The starting design is a 90-residue helical minibinder set against a DUF4878 domain-containing protein from Neisseria, possibly just one domain of that protein.

Target: MRILSKSLSTLAVMMLVACSGHSPEDTAKDFTQKSYEGDAEAVIAMIHFPDQEKNKPGVEDMLNGKVKAAVSQQKAYADEYGGIDEISADPAVISGENNDAAQVEVHIRFKQGETKDDNVRLIKTDDGWKVRL

Starting design: QLSPRDPDNPENRETFRRLVREYAEANPDSPLGRVYAEAFPDDPDPDSAMTLFTLLFGQDPNNAAMRDLRGAYRRLFGDYDSPFVRALLQ

Co-folded model of the target and the binder:
Amino acid sequence: MRILSKSLSTLAVMMLVACSGHSPEDTAKDFTQKSYEGDAEAVIAMIHFPDQEKNKPGVEDMLNGKVKAAVSQQKAYADEYGGIDEISADPAVISGENNDAAQVEVHIRFKQGETKDDNVRLIKTDDGWKVRL
Amino acid sequence: QLSPRDPDNPENRETFRRLVREYAEANPDSPLGRVYAEAFPDDPDPDSAMTLFTLLFGQDPNNAAMRDLRGAYRRLFGDYDSPFVRALLQ
Repeated sequence: MRILSKSLSTLAVMMLVACSGHSPEDTAKDFTQKSYEGDAEAVIAMIHFPDQEKNKPGVEDMLNGKVKAAVSQQKAYADEYGGIDEISADPAVISGENNDAAQVEVHIRFKQGETKDDNVRLIKTDDGWKVRL
Repeated sequence: QLSPRDPDNPENRETFRRLVREYAEANPDSPLGRVYAEAFPDDPDPDSAMTLFTLLFGQDPNNAAMRDLRGAYRRLFGDYDSPFVRALLQ
């Protein structure tokens, strides 16, 4: 194992630390944007799924199917109004005994002028903020 | 202090976790009862209980106990769900 392997490991650790700096507001905006874009894969990656559910027969397929259906509805709504023009978020309301729960109001303006407000619930995990069902 | 209907209120989430368990134990042959026994040989945490309920929402629509569980969900969380969560529960 030469110097190259150590350099690669160091880079990976630095990348993980950098990714853990996302705010709950940024996560909520990213989630909302990806949901209205119909990006089910990105949305699934942002949702907190307890590990027990991931390992059970059919649970993962059901989760994926439900998310795909939900973002399809969200995309159809956004497309009706020309797609997203602007997204903003209010400061997070932090709660929980360990300051590990958040609610973020997200404000969406669509290109045809319609607006919508969403409330996104989040939980802080070892991998950063995730959307909580 | 969180309001009584705030979904982030730990008392609300713990109460709902207990209700999901009580339903599953009383209805072991229901779709939720079978999944609960397989997924959680020990008691689930509140997030796991919420995810389990969300996955099985709409199943067993004629079971009175399932209707009661949905009613409890609405009482504890009301209209606090985001549009995305409401789409999941369809």

The binder's fifth helix lays Phe84 and Leu88 on a largely nonpolar patch that includes target Val67 and Ala70. Its third helix meets target Phe49, Met62 and Leu63, while its opening loop and first helix approach target Arg121 and Arg132. All structures and outcomes here come from computation, with nothing measured in the lab. Each round swaps binder residues in the baseline, the best design so far.

## Round 1: Asp8Gln

Loop residue Asp8 rests on target Ala101 and forms a salt bridge with target Arg132. Can a neutral amide stand in for it?

Result: The calculation strongly disfavors the swap and finds no reliable pose. Glutamine can hydrogen-bond but cannot form the salt bridge, which is the likely cost.

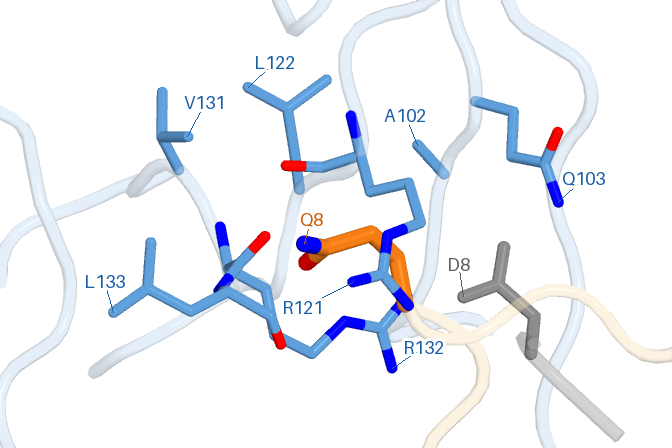
Asp8Gln overlaid on the earlier pose near target Arg121 and Arg132, with the old side chain gray, the new one orange and target residues blue. These views use one predicted model apiece and draw its polar contacts as dashes; only those that persist from model to model count as bonds in the text.

## Round 2: Asp8Ser

Would a small hydroxyl serve in place of Asp8, beside target Ala101 and Arg132?

Result: The modelled interaction gets much weaker, and the binder's placement is uncertain. Long and short neutral residues fare alike, pointing to the missing charge.

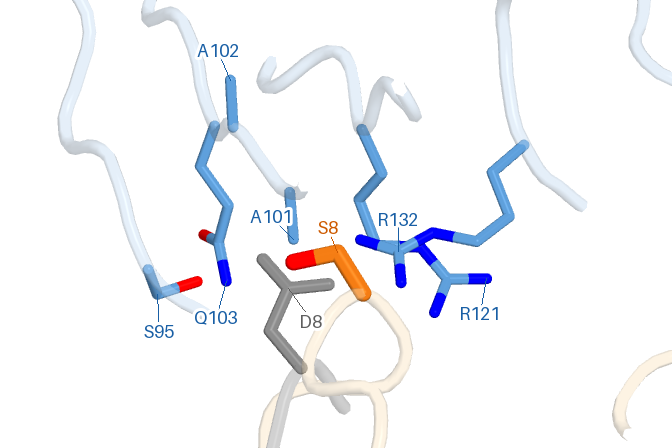
Asp8Ser overlaid on the earlier pose near target Ala101 and Arg132.

## Round 3: Asp8Thr + Arg13Asp

Asp8 pairs with target Arg132, while binder Arg13, in the first helix, lies near the like charges of target Arg121 and Arg132. What if the negative charge moves to position 13?

Result: The pair is far inferior by the score, with no dependable pose. An acid at 13 does not appear to make up for losing Asp8, though the two effects cannot be separated.

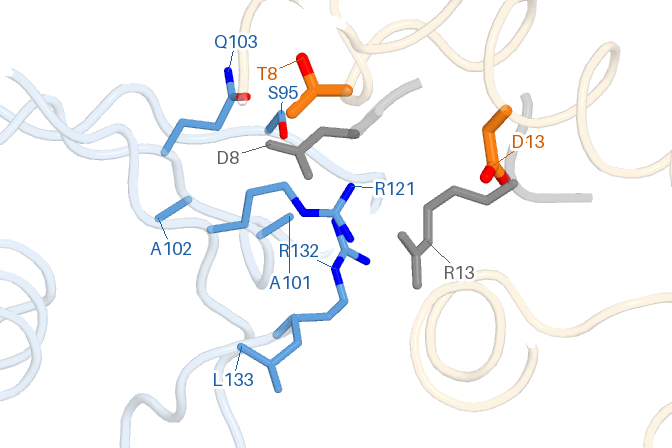
Asp8Thr + Arg13Asp near target Arg121, Arg132 and Leu133.

## Round 4: Glu38Trp + Thr51Tyr

Glu38 in the second helix grazes target Lys56, and Thr51 in the third rests on target Phe49. What do two aromatic rings do here?

Result: The score is essentially unchanged, so the baseline stays. Trp38 lies against target Lys56 and Val59, and Tyr51 against target Phe49, Pro50, Leu63 and Leu133. Touching more surface need not bring a predicted gain.

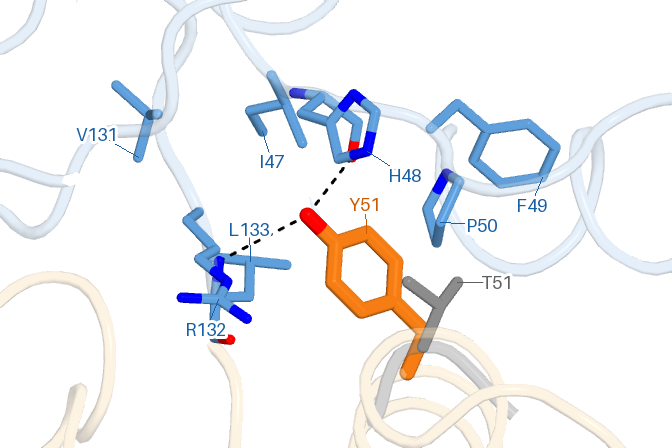
Thr51Tyr among target Phe49, Pro50 and Leu133.

## Round 5: Thr54Glu + Leu88Asp

Thr54 in the third helix only brushes target Lys66 and Leu133. Leu88 sits against both, plus target Val67 and Ala70, and its backbone hydrogen-bonds to that lysine. Do acids suit these positions?

Result: The calculation disfavors the pair and leaves the pose unsettled. Despite the lysine, the surroundings are mostly nonpolar and probably accommodate charge poorly. Either swap could be responsible.

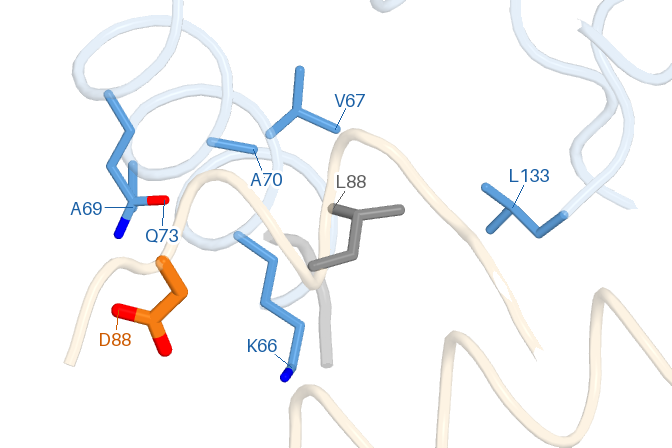
Leu88Asp overlaid on the earlier pose near target Lys66, Val67 and Ala70.

## Round 6: Arg13Trp

Binder Arg13 sits near target Arg121 and Arg132. What happens when a neutral ring replaces its positive charge?

Result: The modelled interaction becomes much weaker, and no convincing pose emerges. Arg13 seems to contribute something that outweighs any repulsion, though its starting contacts do not reveal what.

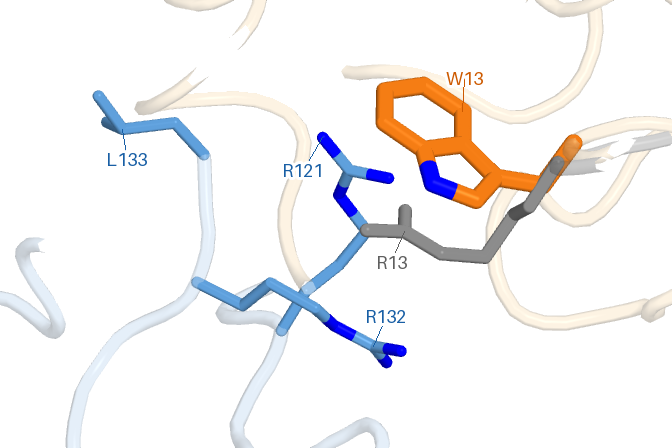
Arg13Trp overlaid on the earlier pose near target Arg121, Arg132 and Leu133.

## Round 7: Phe40Leu + Ala87Leu

Loop residue Phe40 leans on target Glu53, and Ala87 in the fifth helix on target Ala70. How does leucine fare at both?

Result: The calculation favors the pair, which enters the baseline. Leu40 has no lasting target contact, while Leu87 reaches target Gln73 and Gln74. Binder Thr51 gains a hydrogen bond to the backbone of target His48. Binder Thr54 and Leu55 settle against target Leu133, with Leu55 leaving target Met62. The longer reach at 87 may help, but neither swap is tested alone.

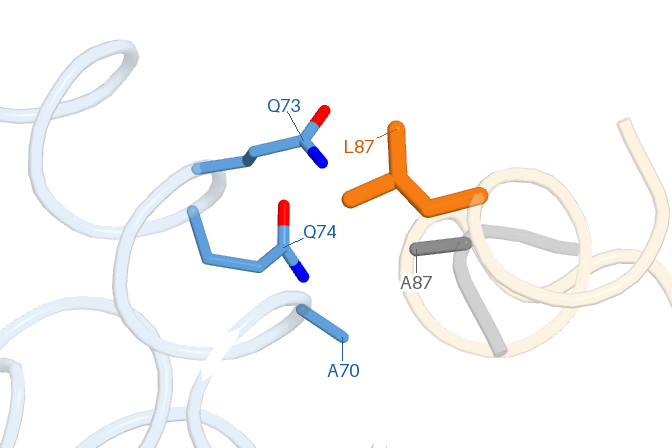
Ala87Leu beside target Ala70, Gln73 and Gln74.

## Round 8: Leu40His + Leu55Asp

Leu40 stays clear of the target, whereas Leu55 in the third helix nestles against target Phe49, Leu63 and Leu133. Can these positions turn polar?

Result: The variant is far inferior by the score and has no trustworthy pose. Placing a carboxylate among nonpolar side chains is the likelier cause, although His40 may contribute.

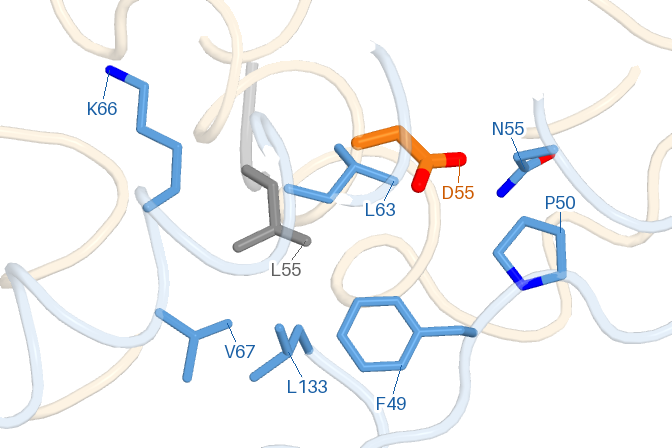
Leu55Asp overlaid on the earlier pose near target Phe49, Leu63 and Leu133.

## Round 9: Leu55Ile + Gln59Asn

Leu55 meets target Phe49, Leu63 and Leu133, and Gln59, a turn further on, skims target Met62 and Lys66. Do close chemical relatives behave alike?

Result: The calculation strongly disfavors them, and cannot place the binder with confidence. Isoleucine branches nearer the backbone, so shape may matter at 55 as well as hydrophobicity. The shorter Asn59 could also be the cause.

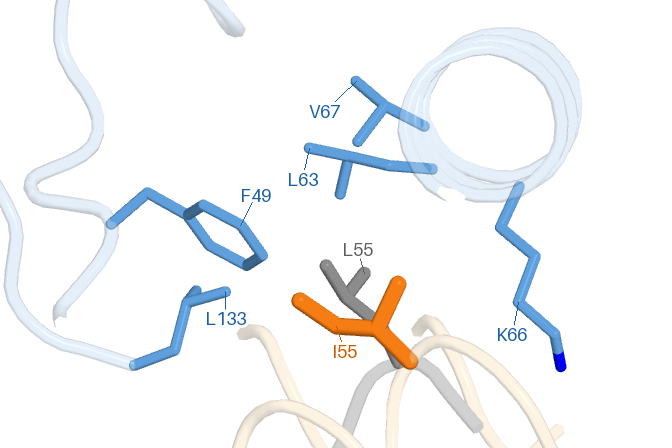
Leu55Ile among target Phe49, Leu63 and Leu133.

## Round 10: Leu40Glu

Leu40 has no regular partner on the target. Does a charge here matter?

Result: The modelled interaction holds about level, and Leu40 is kept. Glu40 finds no partner either, suggesting a tolerant position, although a few contacts lapse elsewhere, including the hydrogen bond from binder Thr51.

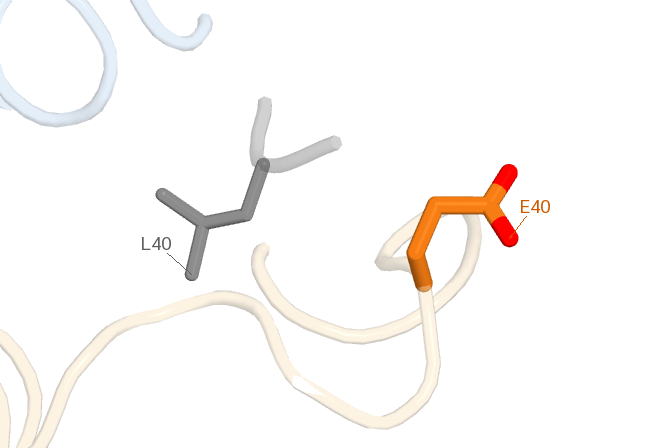
Leu40Glu with the old binder overlaid on the new pose, and no target residue near enough to draw.

## Round 11: Tyr73Trp + Leu87Phe

Binder Tyr73, in the fourth helix, hydrogen-bonds to the backbone of target Leu133, and Leu87 lies against target Gln73 and Gln74. What comes of enlarging both?

Result: The pair is inferior by the score. Trp73 only grazes target Leu133, and Phe87 contacts target Ala70 and Gln73. Binder Tyr80 reaches target Gln103, but binder Phe84 leaves target Val71. Losing the tyrosine's hydrogen bond is one plausible cost, and disturbed packing along the fifth helix another.

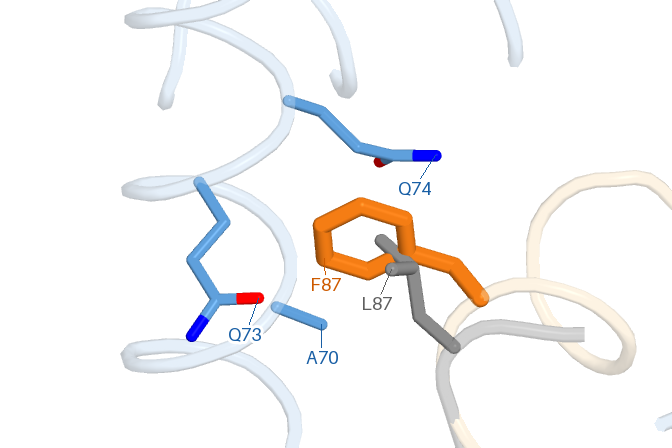
Leu87Phe beside target Ala70, Gln73 and Gln74.

## Round 12: Asn9Asp

Asn9 follows Asp8 in the loop but makes no consistent target contact. What does a second acid do?

Result: The calculation is indifferent, and the baseline stands. Asp9 does not engage the target either, so its charge probably lies too far from a partner to count.

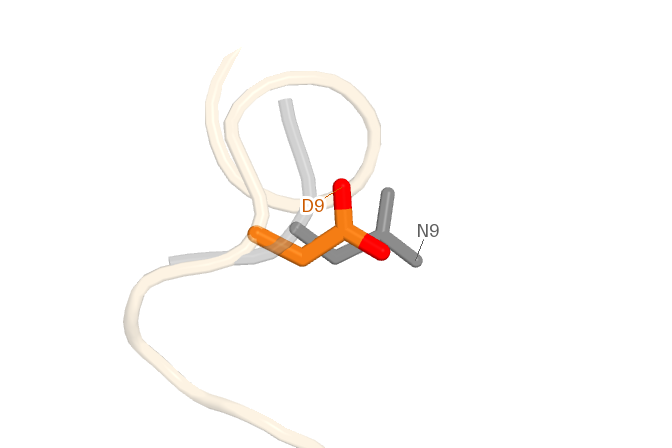
Asn9Asp, with no target residue near enough to draw.

## Round 13: Asp47Met

Asp47 in the third helix lies against target His48 and Arg132. How does a flexible nonpolar chain compare?

Result: The modelled interaction gets weaker. Met47 keeps only target Arg132. Binder Ser48 gains a hydrogen bond to target Glu53, but binder Thr51 loses its bond to target His48. An acid probably suits the neighboring arginine better.

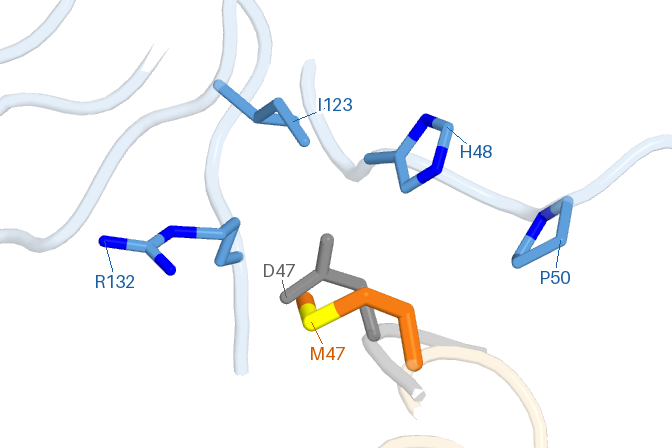
Asp47Met near target His48 and Arg132.

## Round 14: Arg13Phe + Tyr80Ala

Binder Arg13 remains close to target Arg132, while loop residue Tyr80 has no stable target contact. What follows from adding one ring and removing another?

Result: The pair is heavily disfavored by the calculation, with no credible pose. Ala80 may play a part, but every replacement of Arg13 has now gone the same way, suggesting that the arginine itself matters.

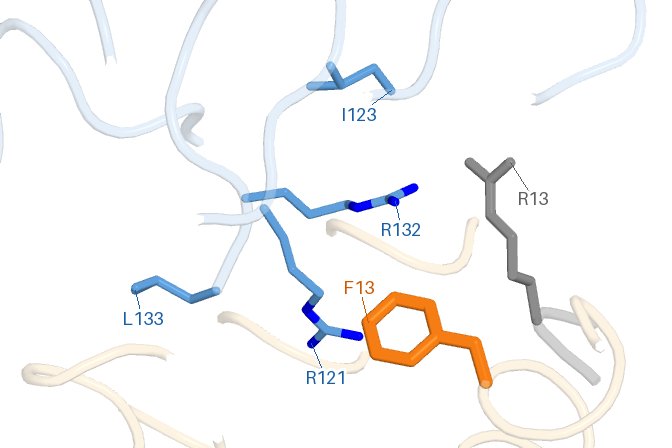
Arg13Phe near target Arg121, Arg132 and Leu133.

## Round 15: Arg70Phe

Arg70 in the fourth helix has no sustained contact with the target. Can a swap there affect the interface?

Result: The variant is superior by the score and becomes the baseline. Phe70 stays off the target too, so any effect is presumably indirect. Binder Leu55 now meets target Lys66, while binder Asp8 and Glu38 lose target Ser95 and Lys56, respectively. Binder Arg13 gains a hydrogen bond to the backbone of Leu133, the target's last residue, a possible clue to that arginine's value.

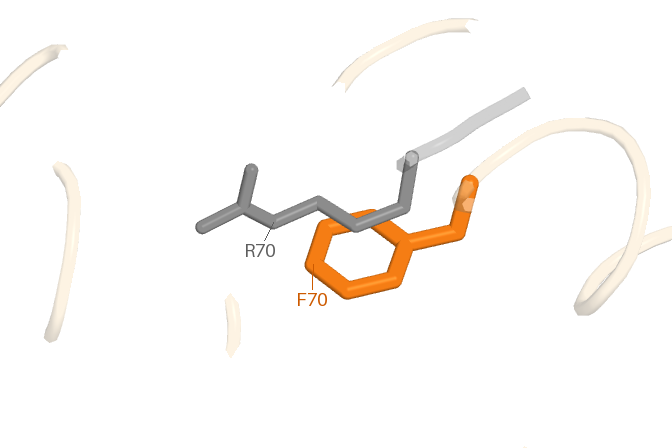
Arg70Phe, with no target residue near enough to draw.

## Round 16: Thr54Ile + Asp79Gly

In this baseline, neither Thr54 nor loop residue Asp79 keeps hold of the target. What happens when both give up their polar groups?

Result: The modelled interaction gets stronger, and both swaps are carried forward. Ile54 rests on target Leu133, while Gly79 stays away from the target. The new nonpolar contact is a plausible reason, but glycine could also ease the loop's geometry.

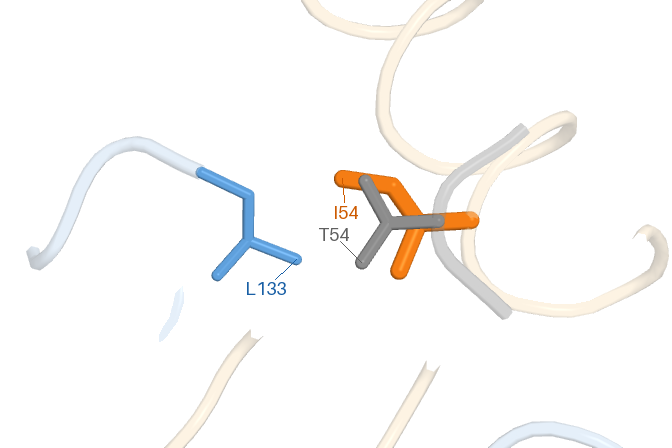
Thr54Ile beside target Leu133.

## Round 17: Pro44Asn + Met50Phe

Loop residue Pro44 rests on target Glu53, and Met50 in the third helix just reaches target Leu133. How do a more flexible loop and a bulkier side chain combine?

Result: The variant is far inferior by the score. Phe50 presses against target Leu133, but Asn44 loses touch with the target. Binder Arg13 no longer rests on target Arg132, nor binder Asp47 on target His48. A looser loop or crowding by the ring could explain it.

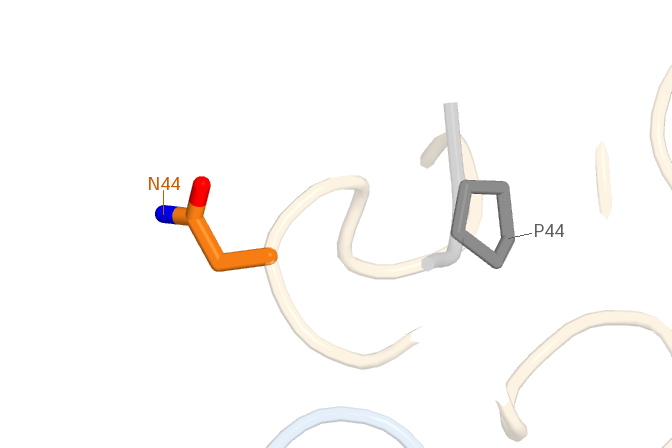
Pro44Asn with the old binder overlaid on the new pose, and no target residue near enough to draw.

## Round 18: Leu55Asn

Leu55 now lies against target Leu63 and Lys66. Can an amide of similar size take its place?

Result: The calculation disfavors the swap. Asn55 hydrogen-bonds to the backbones of target Val59 and Leu63 and touches target Met62, but the pose shifts, and binder Asp8 loses its salt bridges to target Arg121 and Arg132. The new hydrogen bonds apparently do not compensate for the fit that leucine provides.

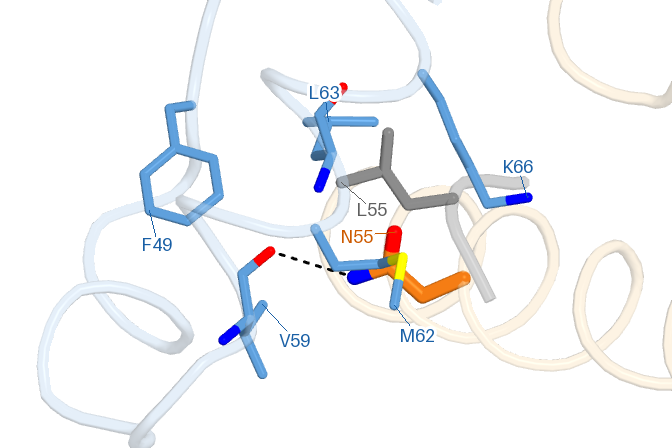
Leu55Asn among target Val59, Met62, Leu63 and Lys66.

## What this target wants from a binder

The best design comes from round 16 and carries Phe40Leu + Thr54Ile + Arg70Phe + Asp79Gly + Ala87Leu. It is far superior to the start by the score, and its interface is predicted with confidence.

Final design: QLSPRDPDNPENRETFRRLVREYAEANPDSPLGRVYAEALPDDPDPDSAMTLFILLFGQDPNNAAMRDLFGAYRRLFGGYDSPFVRLLLQ

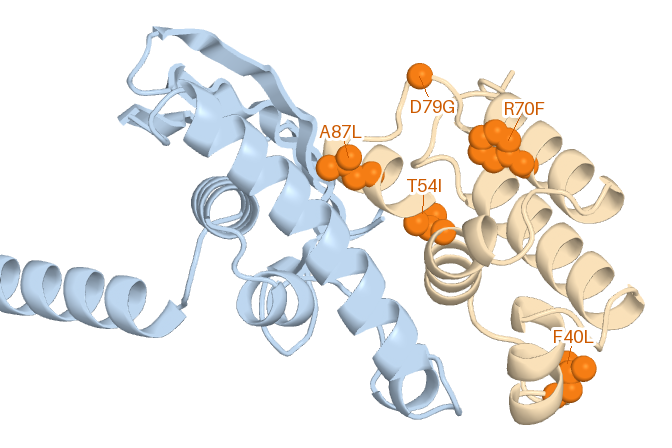
The final complex, with the target pale blue, the binder pale orange and the side chains that differ from the start as orange spheres.

The predictions favor a nonpolar center. Binder Phe84, never swapped, sits among target Phe31, Val43, Ile47, Val67, Ala70 and Leu133, with binder Leu88 alongside. Position 55 prefers leucine, against target Leu63 and Lys66. Ile54 on target Leu133 and Leu87 by target Gln73 and Gln74 extend this surface, though each arrived with a second swap.

Beside that center, the predictions favor acids at binder positions 8 and 47, with Asp8 pairing with target Arg121 and Arg132, and Asp47 with the latter. They also favor keeping Arg13, which reaches the backbone of target Leu133 despite the like charge nearby. Away from the target, position 70 does better with phenylalanine, while positions 9 and 40 tolerate an acid.

The swaps to avoid, by these predictions, are those that neutralize Asp8 or Asp47, replace Arg13 or make position 55 polar. Paired swaps also counsel caution over acids at 54 and 88, isoleucine at 55, replacing Pro44 or Tyr73, and phenylalanine at 50 or 87.